Designing a minibinder against a Nocardiopsis nitroreductase/quinone reductase family protein

The surface covered by the binder on this Nocardiopsis nitroreductase/quinone reductase family protein ran from a largely hydrophobic group of helices, across several strands, to a loop rich in glycine and arginine. The starting design, an 84-residue helical minibinder, met it mainly through helices 2 and 4 and a C-terminal tail. All structures and binding outcomes here were computed, not measured.

Target sequence: MTDETDRRDQLRKRFWTSMNGVVGAVLRSRAHPVLSGLFMLLTYEGHKSGRTYTIPVAYYLREGGEVWALSEQGGWTRNMRGGHEATLLIRGREFRVSGTAVEEAKEVADMMSELLQERGPRALRGHGLRLPTDRQPTHDEIMHAAEGACMVRFRVLHETT

Starting binder sequence: DRLARIINGMTDRELAIVKLVYLLMYIADDSFDEAFRKIKRVFPKVSDRTLRRAMRDAKKLIDENIGTFRELVRDFMYRRRFRQ

Here is the predicted structure of the unmutated complex.
């Protein structure tokens, strides 16, 4: 192991440790409008541990009371198969939701395409997908980006606050 | 690497300002002044002079290391692999 590998691990660890804290603290406060247009707080119970987890997640509001969240497959998205219930804090308001993970690449690509069409080529920026942001991506580029991705659909059941 | 040393030497507030500058100016496309007003709401007791300097330093650091910052934010926004 080299000193450079250790320093990169330390950079990643420090960045991660404080990122969830900073975003979460802002989202729970009166200052939430600073970030609540980009992030929501997702609270769910882990299927193995039974523990309650709260994480900030980027989101897209949809018609009909749906909220979409794009993520790499695995981790928290494993808990969203089959309509797993969760709580979302969106723009200072709390909602009980049912989450369903979409993992088929063609279907995820169609959902990505919809967002890019509605919001322009920068719609998915920040996820670090290797897509152009100065032009609309081609279908093949979107299909490639959708491999290994998950779009979780949250259907709003009711507001709790 | 030099970025890792710089990051590890920052206070928690300095690092938070770097993260907020990235999210607001590079993801949300806010201007510097729009981002300043928002970050001032997060840190209201930090003087305007101090906050503007911290934001300028953050922007310089990000611009000089933009590829690394894109990957760090990808880990946060997309991969979500750390304990859910």
């Amino acid at each position: 192991m080299t000193d450079e590998t250790d320093r990169r691990d330390q950079l990643r660890k420090r960045f991660w440790t404080s990122m969830n804290g900073v975003v979460g603290a802002v989202l729970r406060s009166r200052a939430h409008p600073v970030l609540s247009g980009l992030f929501m707080l997702l609270t769910y119970e882990g299927h193995k541990s039974g523990r309650t987890y709260t994480i900030p997640v980027a989101y897209y509001l949809r018609e009909g009371g749906e909220v979409w969240a794009l993520s790499e497959q695995g981790g928290w998205t494993r808990n969203m198969r089959g309509g797993h219930e969760a709580t979302l804090l969106i723009r200072g308001r709390e909602f009980r939701v049912s989450g369903t993970a979409v993992e088929e690449a063609k279907e995820v690509a169609d959902m990505m395409s919809e967002l890019l069409q509605e919001r322009g080529p920068r719609a998915l920026r920040g996820h670090g997908l290797r897509l152009p942001t100065d032009r609309q991506p081609t279908h093949d580029e979107i299909m490639h980006a959708a491999e290994g991705a998950c779009m979780v659909r949250f259907r709003v059941l009711h507001e709790t606050t | 690497d030099r970025l890792a040393r710089i990051i590890n030497g920052m206070t928690d507030r300095e690092l938070a300002i770097v993260k907020l500058v990235y999210l607001l100016m590079y993801i949300a496309d806010d201007s510097f002044d729009e981002a300043f007003r928002k970050i001032k709401r997060v840190f209201p007791k930090v003087s305007d002079r101090t906050l503007r300097r911290a934001m300028r330093d953050a922007k310089k650091l990000i611009d000089e290391n933009i590829g690394t910052f894109r990957e760090l934010v990808r880990d946060f926004m997309y991969r979500r692999r750390f304990r859910q």

Each mutant was built from, and compared with, the baseline, meaning the best design up to that point. Substitutions always refer to the binder, and target residues are labelled as such.

1. L23G + R79Q ranked far worse than the starting design. L23, in helix 2, had rested against target M19, L35 and F39, whereas R79 only grazed the target. The mutant could not be placed reliably. Glycine removes a hydrophobic side chain and favors helices poorly, making it the likelier cause.

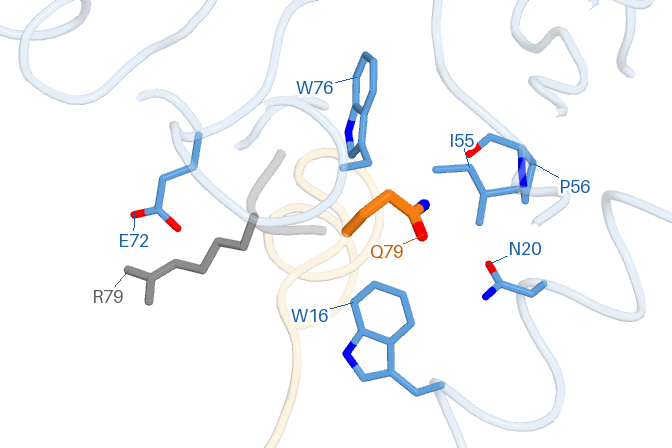
R79Q, overlaid on the earlier design's pose near target W16, N20 and E72, with the old side chain gray, the new one orange and target residues blue. The close-ups each come from a single predicted structure, whose polar contacts are dashed; only those that persist from model to model count as bonds in the text.

2. K38W + R74Y was predicted to destabilize the complex greatly. K38 had leaned on target V34, and R74 had hydrogen-bonded to the backbone of target G128. Bulky rings may fit poorly where flexible, positive side chains had been, but there was no trustworthy model of the complex to check this against.

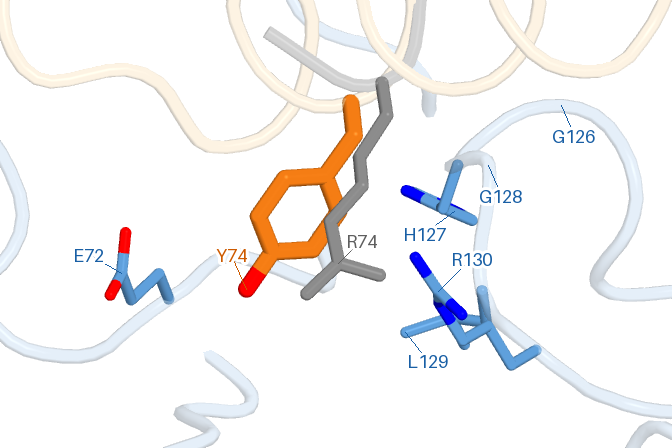
R74Y beside target E72, H127 and G128.

3. With V42W + R83L, the modelled interaction got weaker. In helix 3, V42 had touched target V26 and V34; tryptophan exchanged the latter for target A25, S29 and A31. In the tail, L83 gained a contact with target W16. Reaching more residues did not help, perhaps because the large indole suited this helical patch less well than compact valine.

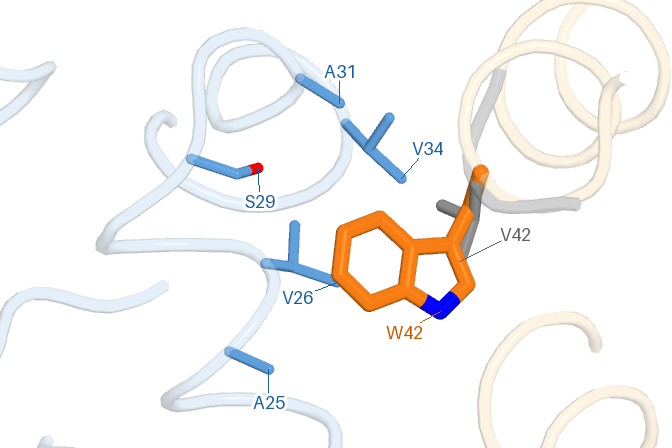
V42W among target A25, V26, S29, A31 and V34.

4. V73Y + D75S ranked worse. Tyrosine made fuller contact with target G126 than valine had, but serine gave up the salt bridge from D75 to target R12 and the packing against target W16. Neighboring R74 and F76 also lost contacts, suggesting that this stretch of helix 4 sat less snugly.

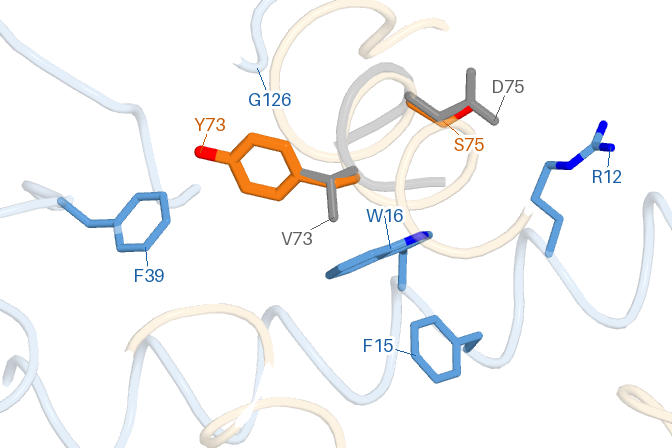
V73Y + D75S with target R12, F15, W16 and G126.

5. For L24E + I27V, the prediction was a much less stable complex. L24 had covered target V34, while I27 lay against target G126 and made a backbone hydrogen bond to target R125. No dependable binding arrangement emerged. Placing a carboxylate on a nonpolar patch was plausibly costly, though the shorter valine may also have contributed.

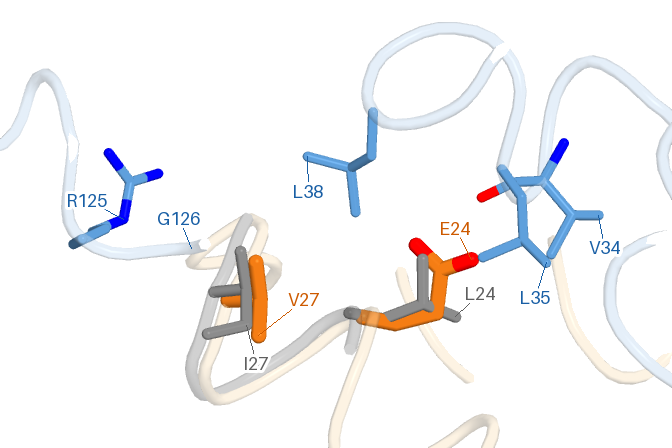
L24E + I27V near target V34, L35, R125 and G126.

6. R80Q + R83I was predicted to stabilize the complex. Q80 preserved arginine's hydrogen bond to the backbone of target P56 and added one to target W76. Where R83 had only skimmed target Y53, isoleucine settled against target W16, I55 and W76, and neighboring F82 gained contacts with target R12 and K13. A branched hydrophobic side chain seemed well matched to this aromatic patch, although either substitution could have produced the gain. Both entered the baseline.

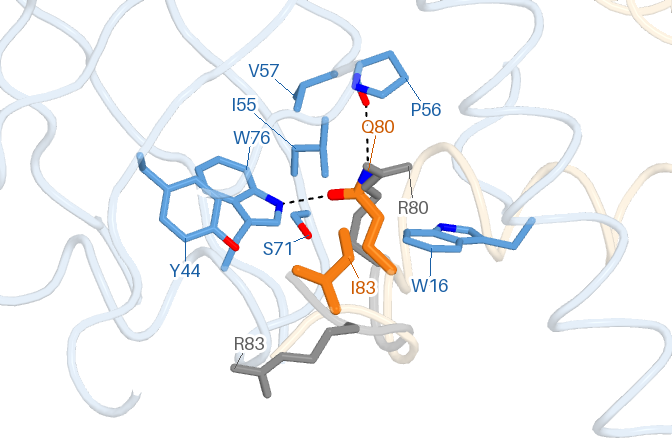
R80Q + R83I with target W16, I55, P56 and W76.

7. L72Q + R79M made the modelled interaction much weaker. L72 had lain against target R12 and F15, and glutamine retained only the latter. Methionine removed a positive charge near target R12 and touched target E72, but elsewhere the M77 backbone lost its hydrogen bond to target H127. A polar amide may have been a poor replacement for leucine beside an aromatic ring, though its effect was not isolated.

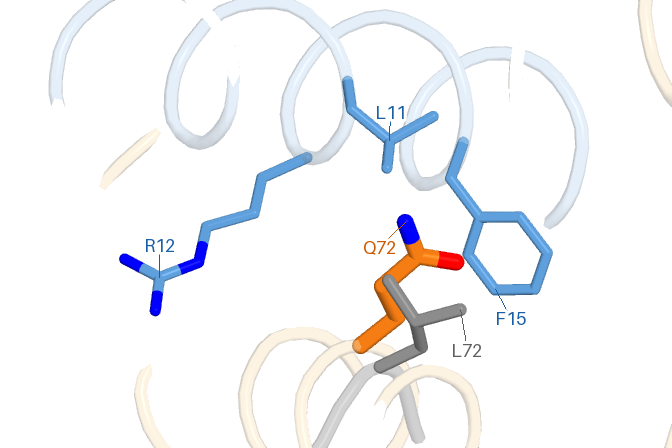
L72Q next to target L11, R12 and F15.

8. D75S + R79M ranked far worse. Serine again lost the salt bridge to target R12, and M79 again met target E72, whose salt bridge with binder R81 disappeared. Hydrogen bonds from Q80 and the Q84 backbone went too. Both mutants carrying D75S had fallen behind, consistent with a useful role for the acid, but the same was true of both carrying R79M.

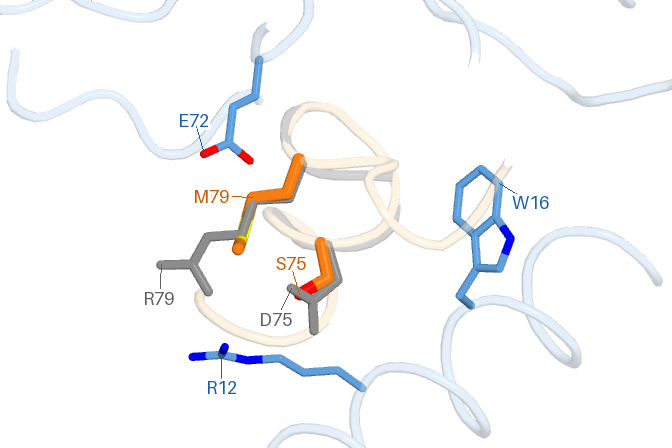
D75S + R79M alongside target R12, W16 and E72.

9. The modelled interaction for R2E + Q84E was stronger. Position 2 had no lasting contact with the target before or after. Q84 had offered just a backbone hydrogen bond to target Y53, whereas E84 hydrogen-bonded to the backbone of target H47, K48 and S49 and to the side chains of target S49 and Y53. Backbone amides and hydroxyl groups are good partners for a carboxylate, so this network was the probable source of the gain. Both substitutions were carried forward.

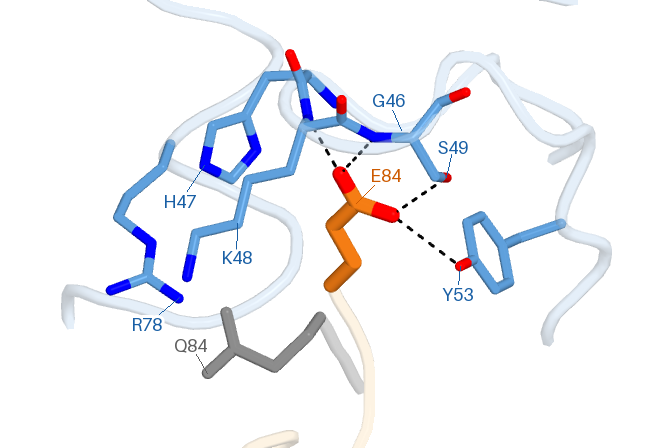
Q84E with target G46, H47, K48, S49 and Y53.

10. D1E + R41E was predicted to destabilize the complex. The longer acid at position 1 brought negative charge near target E4, where aspartate had made no persistent contact. R41 had rested on target V34, but E41 hardly reached it, and the I27 backbone lost its hydrogen bond to target R125. Repulsion, lost packing or both could have been responsible.

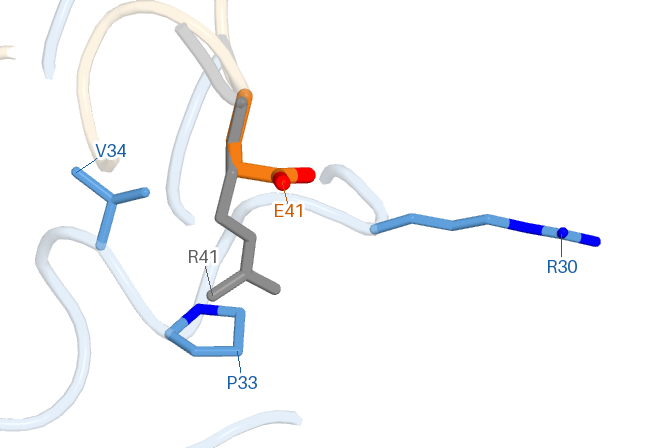
R41E near target R30, P33 and V34.

11. R81Y + E84W ranked far below the baseline. Position 81 remained marginal to the interface with either side chain. W84 lay against target R78 and made a backbone hydrogen bond to target Y53, but glutamate's network around target S49 was gone. An indole cannot accept hydrogen bonds as a carboxylate does, which probably explained much of the drop.

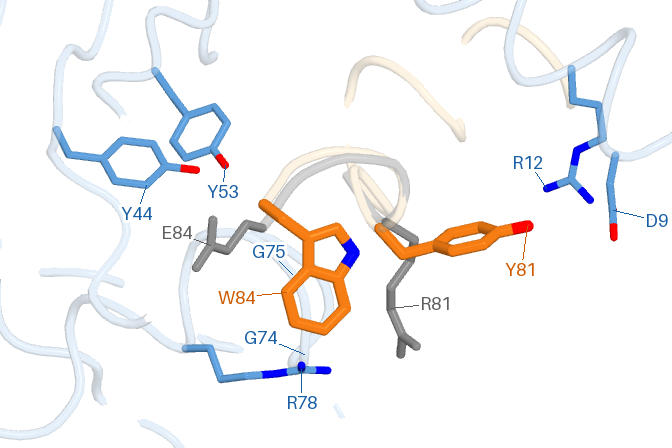
R81Y + E84W with target R12, Y44, Y53 and R78.

12. D75E + Y78G greatly weakened the modelled interaction. E75 maintained the salt bridge to target R12. Y78 had nestled among target L70, S71, E72, H127, L129 and A149, and glycine was left with only backbone hydrogen bonds. Since the charge pair survived, emptying the tyrosine's pocket was the more convincing explanation.

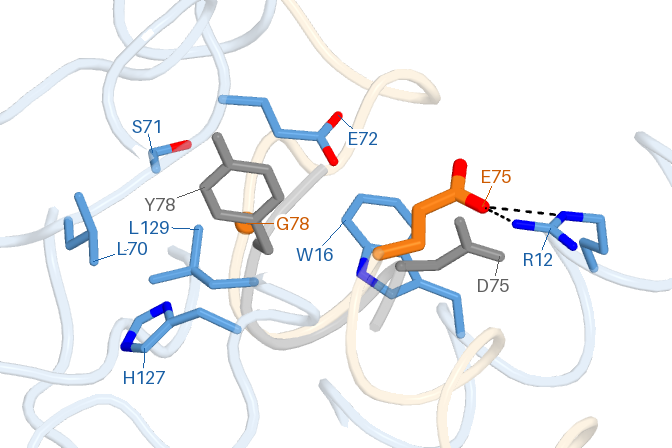
D75E + Y78G with target R12, L70, S71, E72, H127 and L129.

13. L23F + K38E was predicted to destabilize the complex severely. The mutant had no reliable placement, leaving only the old contacts as evidence: L23 with target M19, L35 and F39, and K38 with target V34. Together with the glycine mutant, this suggested that position 23 needed something of leucine's size and shape. However, the charge reversal at position 38 could also have mattered, and the mutant with tryptophan there had fared badly too.

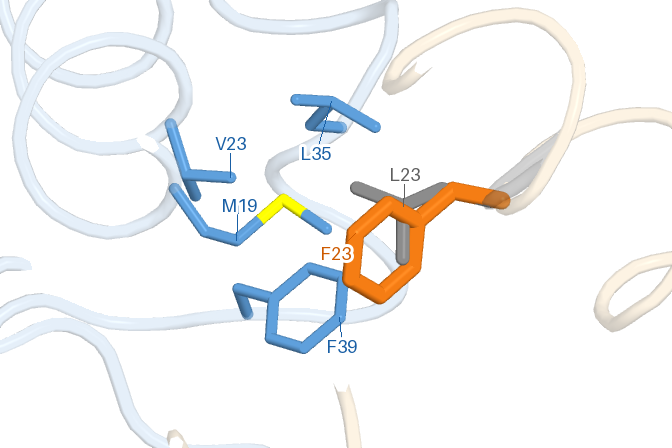
L23F, superimposed on the earlier design's pose, among target M19, V23, L35 and F39.

14. N8M + E84Q ranked worse. Methionine replaced a hydrogen bond from N8 to target R14 with simple packing. Q84 lost the network around target S49 and merely brushed target W16 and Y53. Because glutamine is almost the same size as glutamate, this pointed to the charge as the useful feature, although position 8 may have shared in the loss.

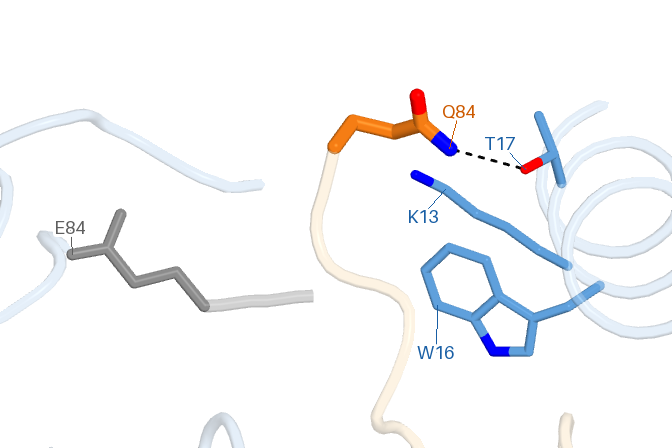
E84Q, with the old binder superimposed on the new pose, near target K13, W16 and T17.

15. With I6L + K19Q, the modelled interaction got stronger. Neither side chain at position 6 made sustained contact with the target. Q19 kept lysine's packing against target F15, S18 and M19 and its hydrogen bond to target S18, while adding hydrogen bonds to the backbone of target F15 and M19. Binder I7 and L15 also gained contacts, though the tail lost some. A neutral amide, able both to donate and to accept, plausibly suited this partly hydrophobic helix better than a charged amine. The pair joined the baseline.

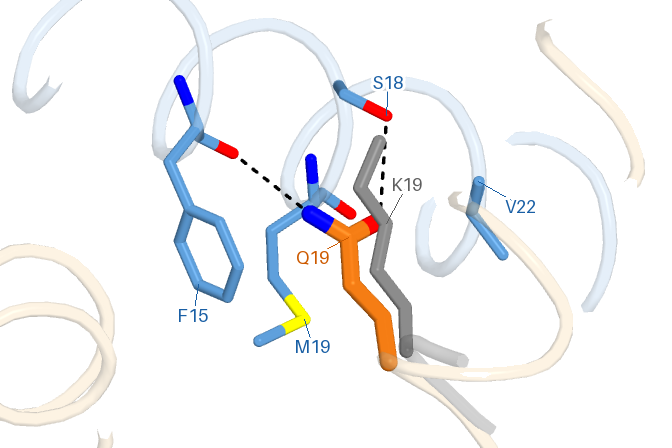
K19Q against target F15, S18, M19 and V22.

16. Q19N + M77I left the ranking essentially unchanged. Asparagine still hydrogen-bonded to target S18 but lacked glutamine's bonds to the target backbone. Isoleucine covered target F39, G126 and H127, just as methionine had. Unless opposing effects cancelled, both positions tolerated similar side chains, and the backbone bonds from Q19 were dispensable. Neither substitution was kept.

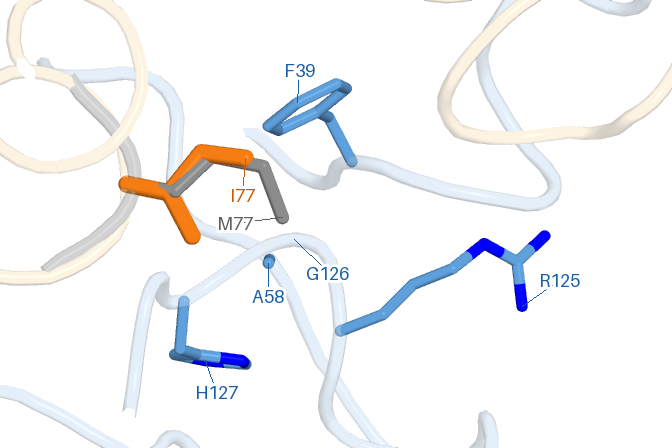
M77I beside target F39, A58, G126 and H127.

17. F76N + Y78Q gave a far weaker modelled interaction. F76 had spanned target W16, M19, N20, V23, F39 and P56; asparagine touched only the first two and hydrogen-bonded to the third. Of the pocket around Y78, glutamine reached only target E72. Smaller polar groups apparently could not replace the broad surfaces buried by the rings, though the cost of each substitution remained unresolved.

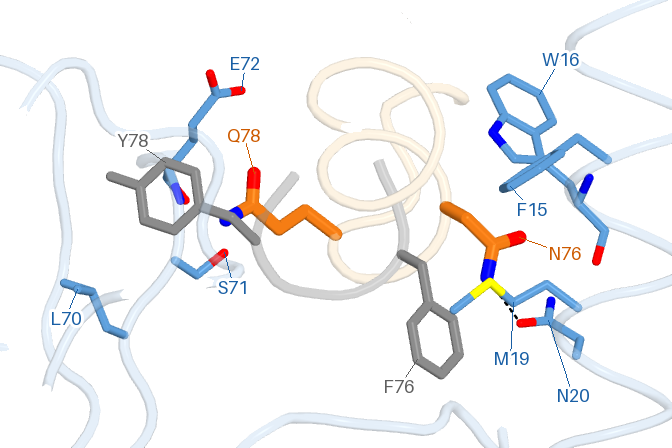
F76N + Y78Q, with the old binder overlaid on the new pose, near target W16, M19, N20, L70 and E72.

18. A4F + R79Q ranked about level with the baseline. Phenylalanine lay against target R8 and L11, where alanine had made scant contact. Q79 removed the positive charge near target R12 and hydrogen-bonded to target W16, N20 and the backbone of target P56. These gains may have been offset as R74 left target G128 and Y78 lost its backbone hydrogen bond with target E72. The pair was not adopted, but the result supported L23G as the main problem in the first mutant, which also carried R79Q.

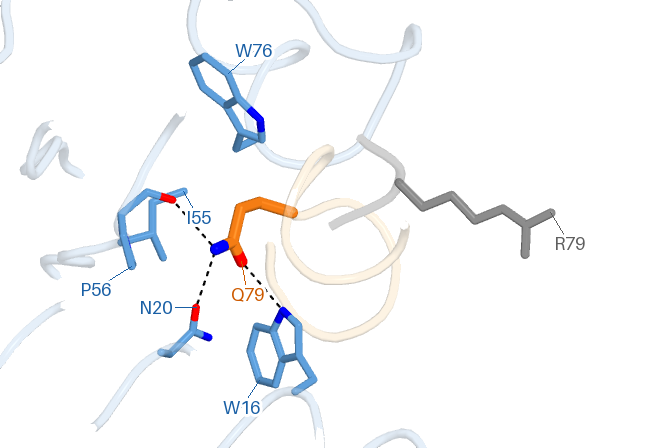
R79Q, with the old binder placed on the new pose, among target W16, N20, I55, P56 and W76.

The best design overall was mutant 15, which carried R2E + I6L + K19Q + R80Q + R83I + Q84E. It ranked far better than the starting design, and its interface was predicted with confidence.

Final binder sequence: DELARLINGMTDRELAIVQLVYLLMYIADDSFDEAFRKIKRVFPKVSDRTLRRAMRDAKKLIDENIGTFRELVRDFMYRQRFIE

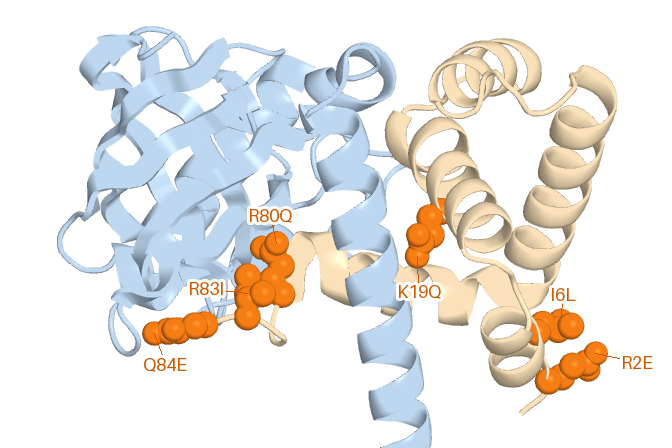
The whole final complex, with the target pale blue, the binder pale orange and side chains that differ from the start shown as orange spheres.

Because substitutions came in pairs, the preferences of individual positions remained inferences. The predictions favored a hydrophobic center: leucine at binder position 23 against target M19, L35 and F39, with further leucines at 24 and 72. They also favored aromatic rings at 76, over target W16 and F39, and at 78, in the pocket bounded by target L70, H127 and L129. Position 77 accepted methionine or isoleucine.

Around that center, the predictions favored a neutral amide at binder position 19, an acid at 75 facing target R12, and retention of K38, R41 and R74. In the tail, they favored glutamine at 80 and isoleucine at 83 near target W76, with glutamate at 84 reaching target S49 and Y53. The things to avoid, on this computed evidence, were glycine or polar side chains at the hydrophobic anchors, acids facing target V34, large rings at binder positions 23, 38 and 42, and loss of the negative charge at 75 or 84.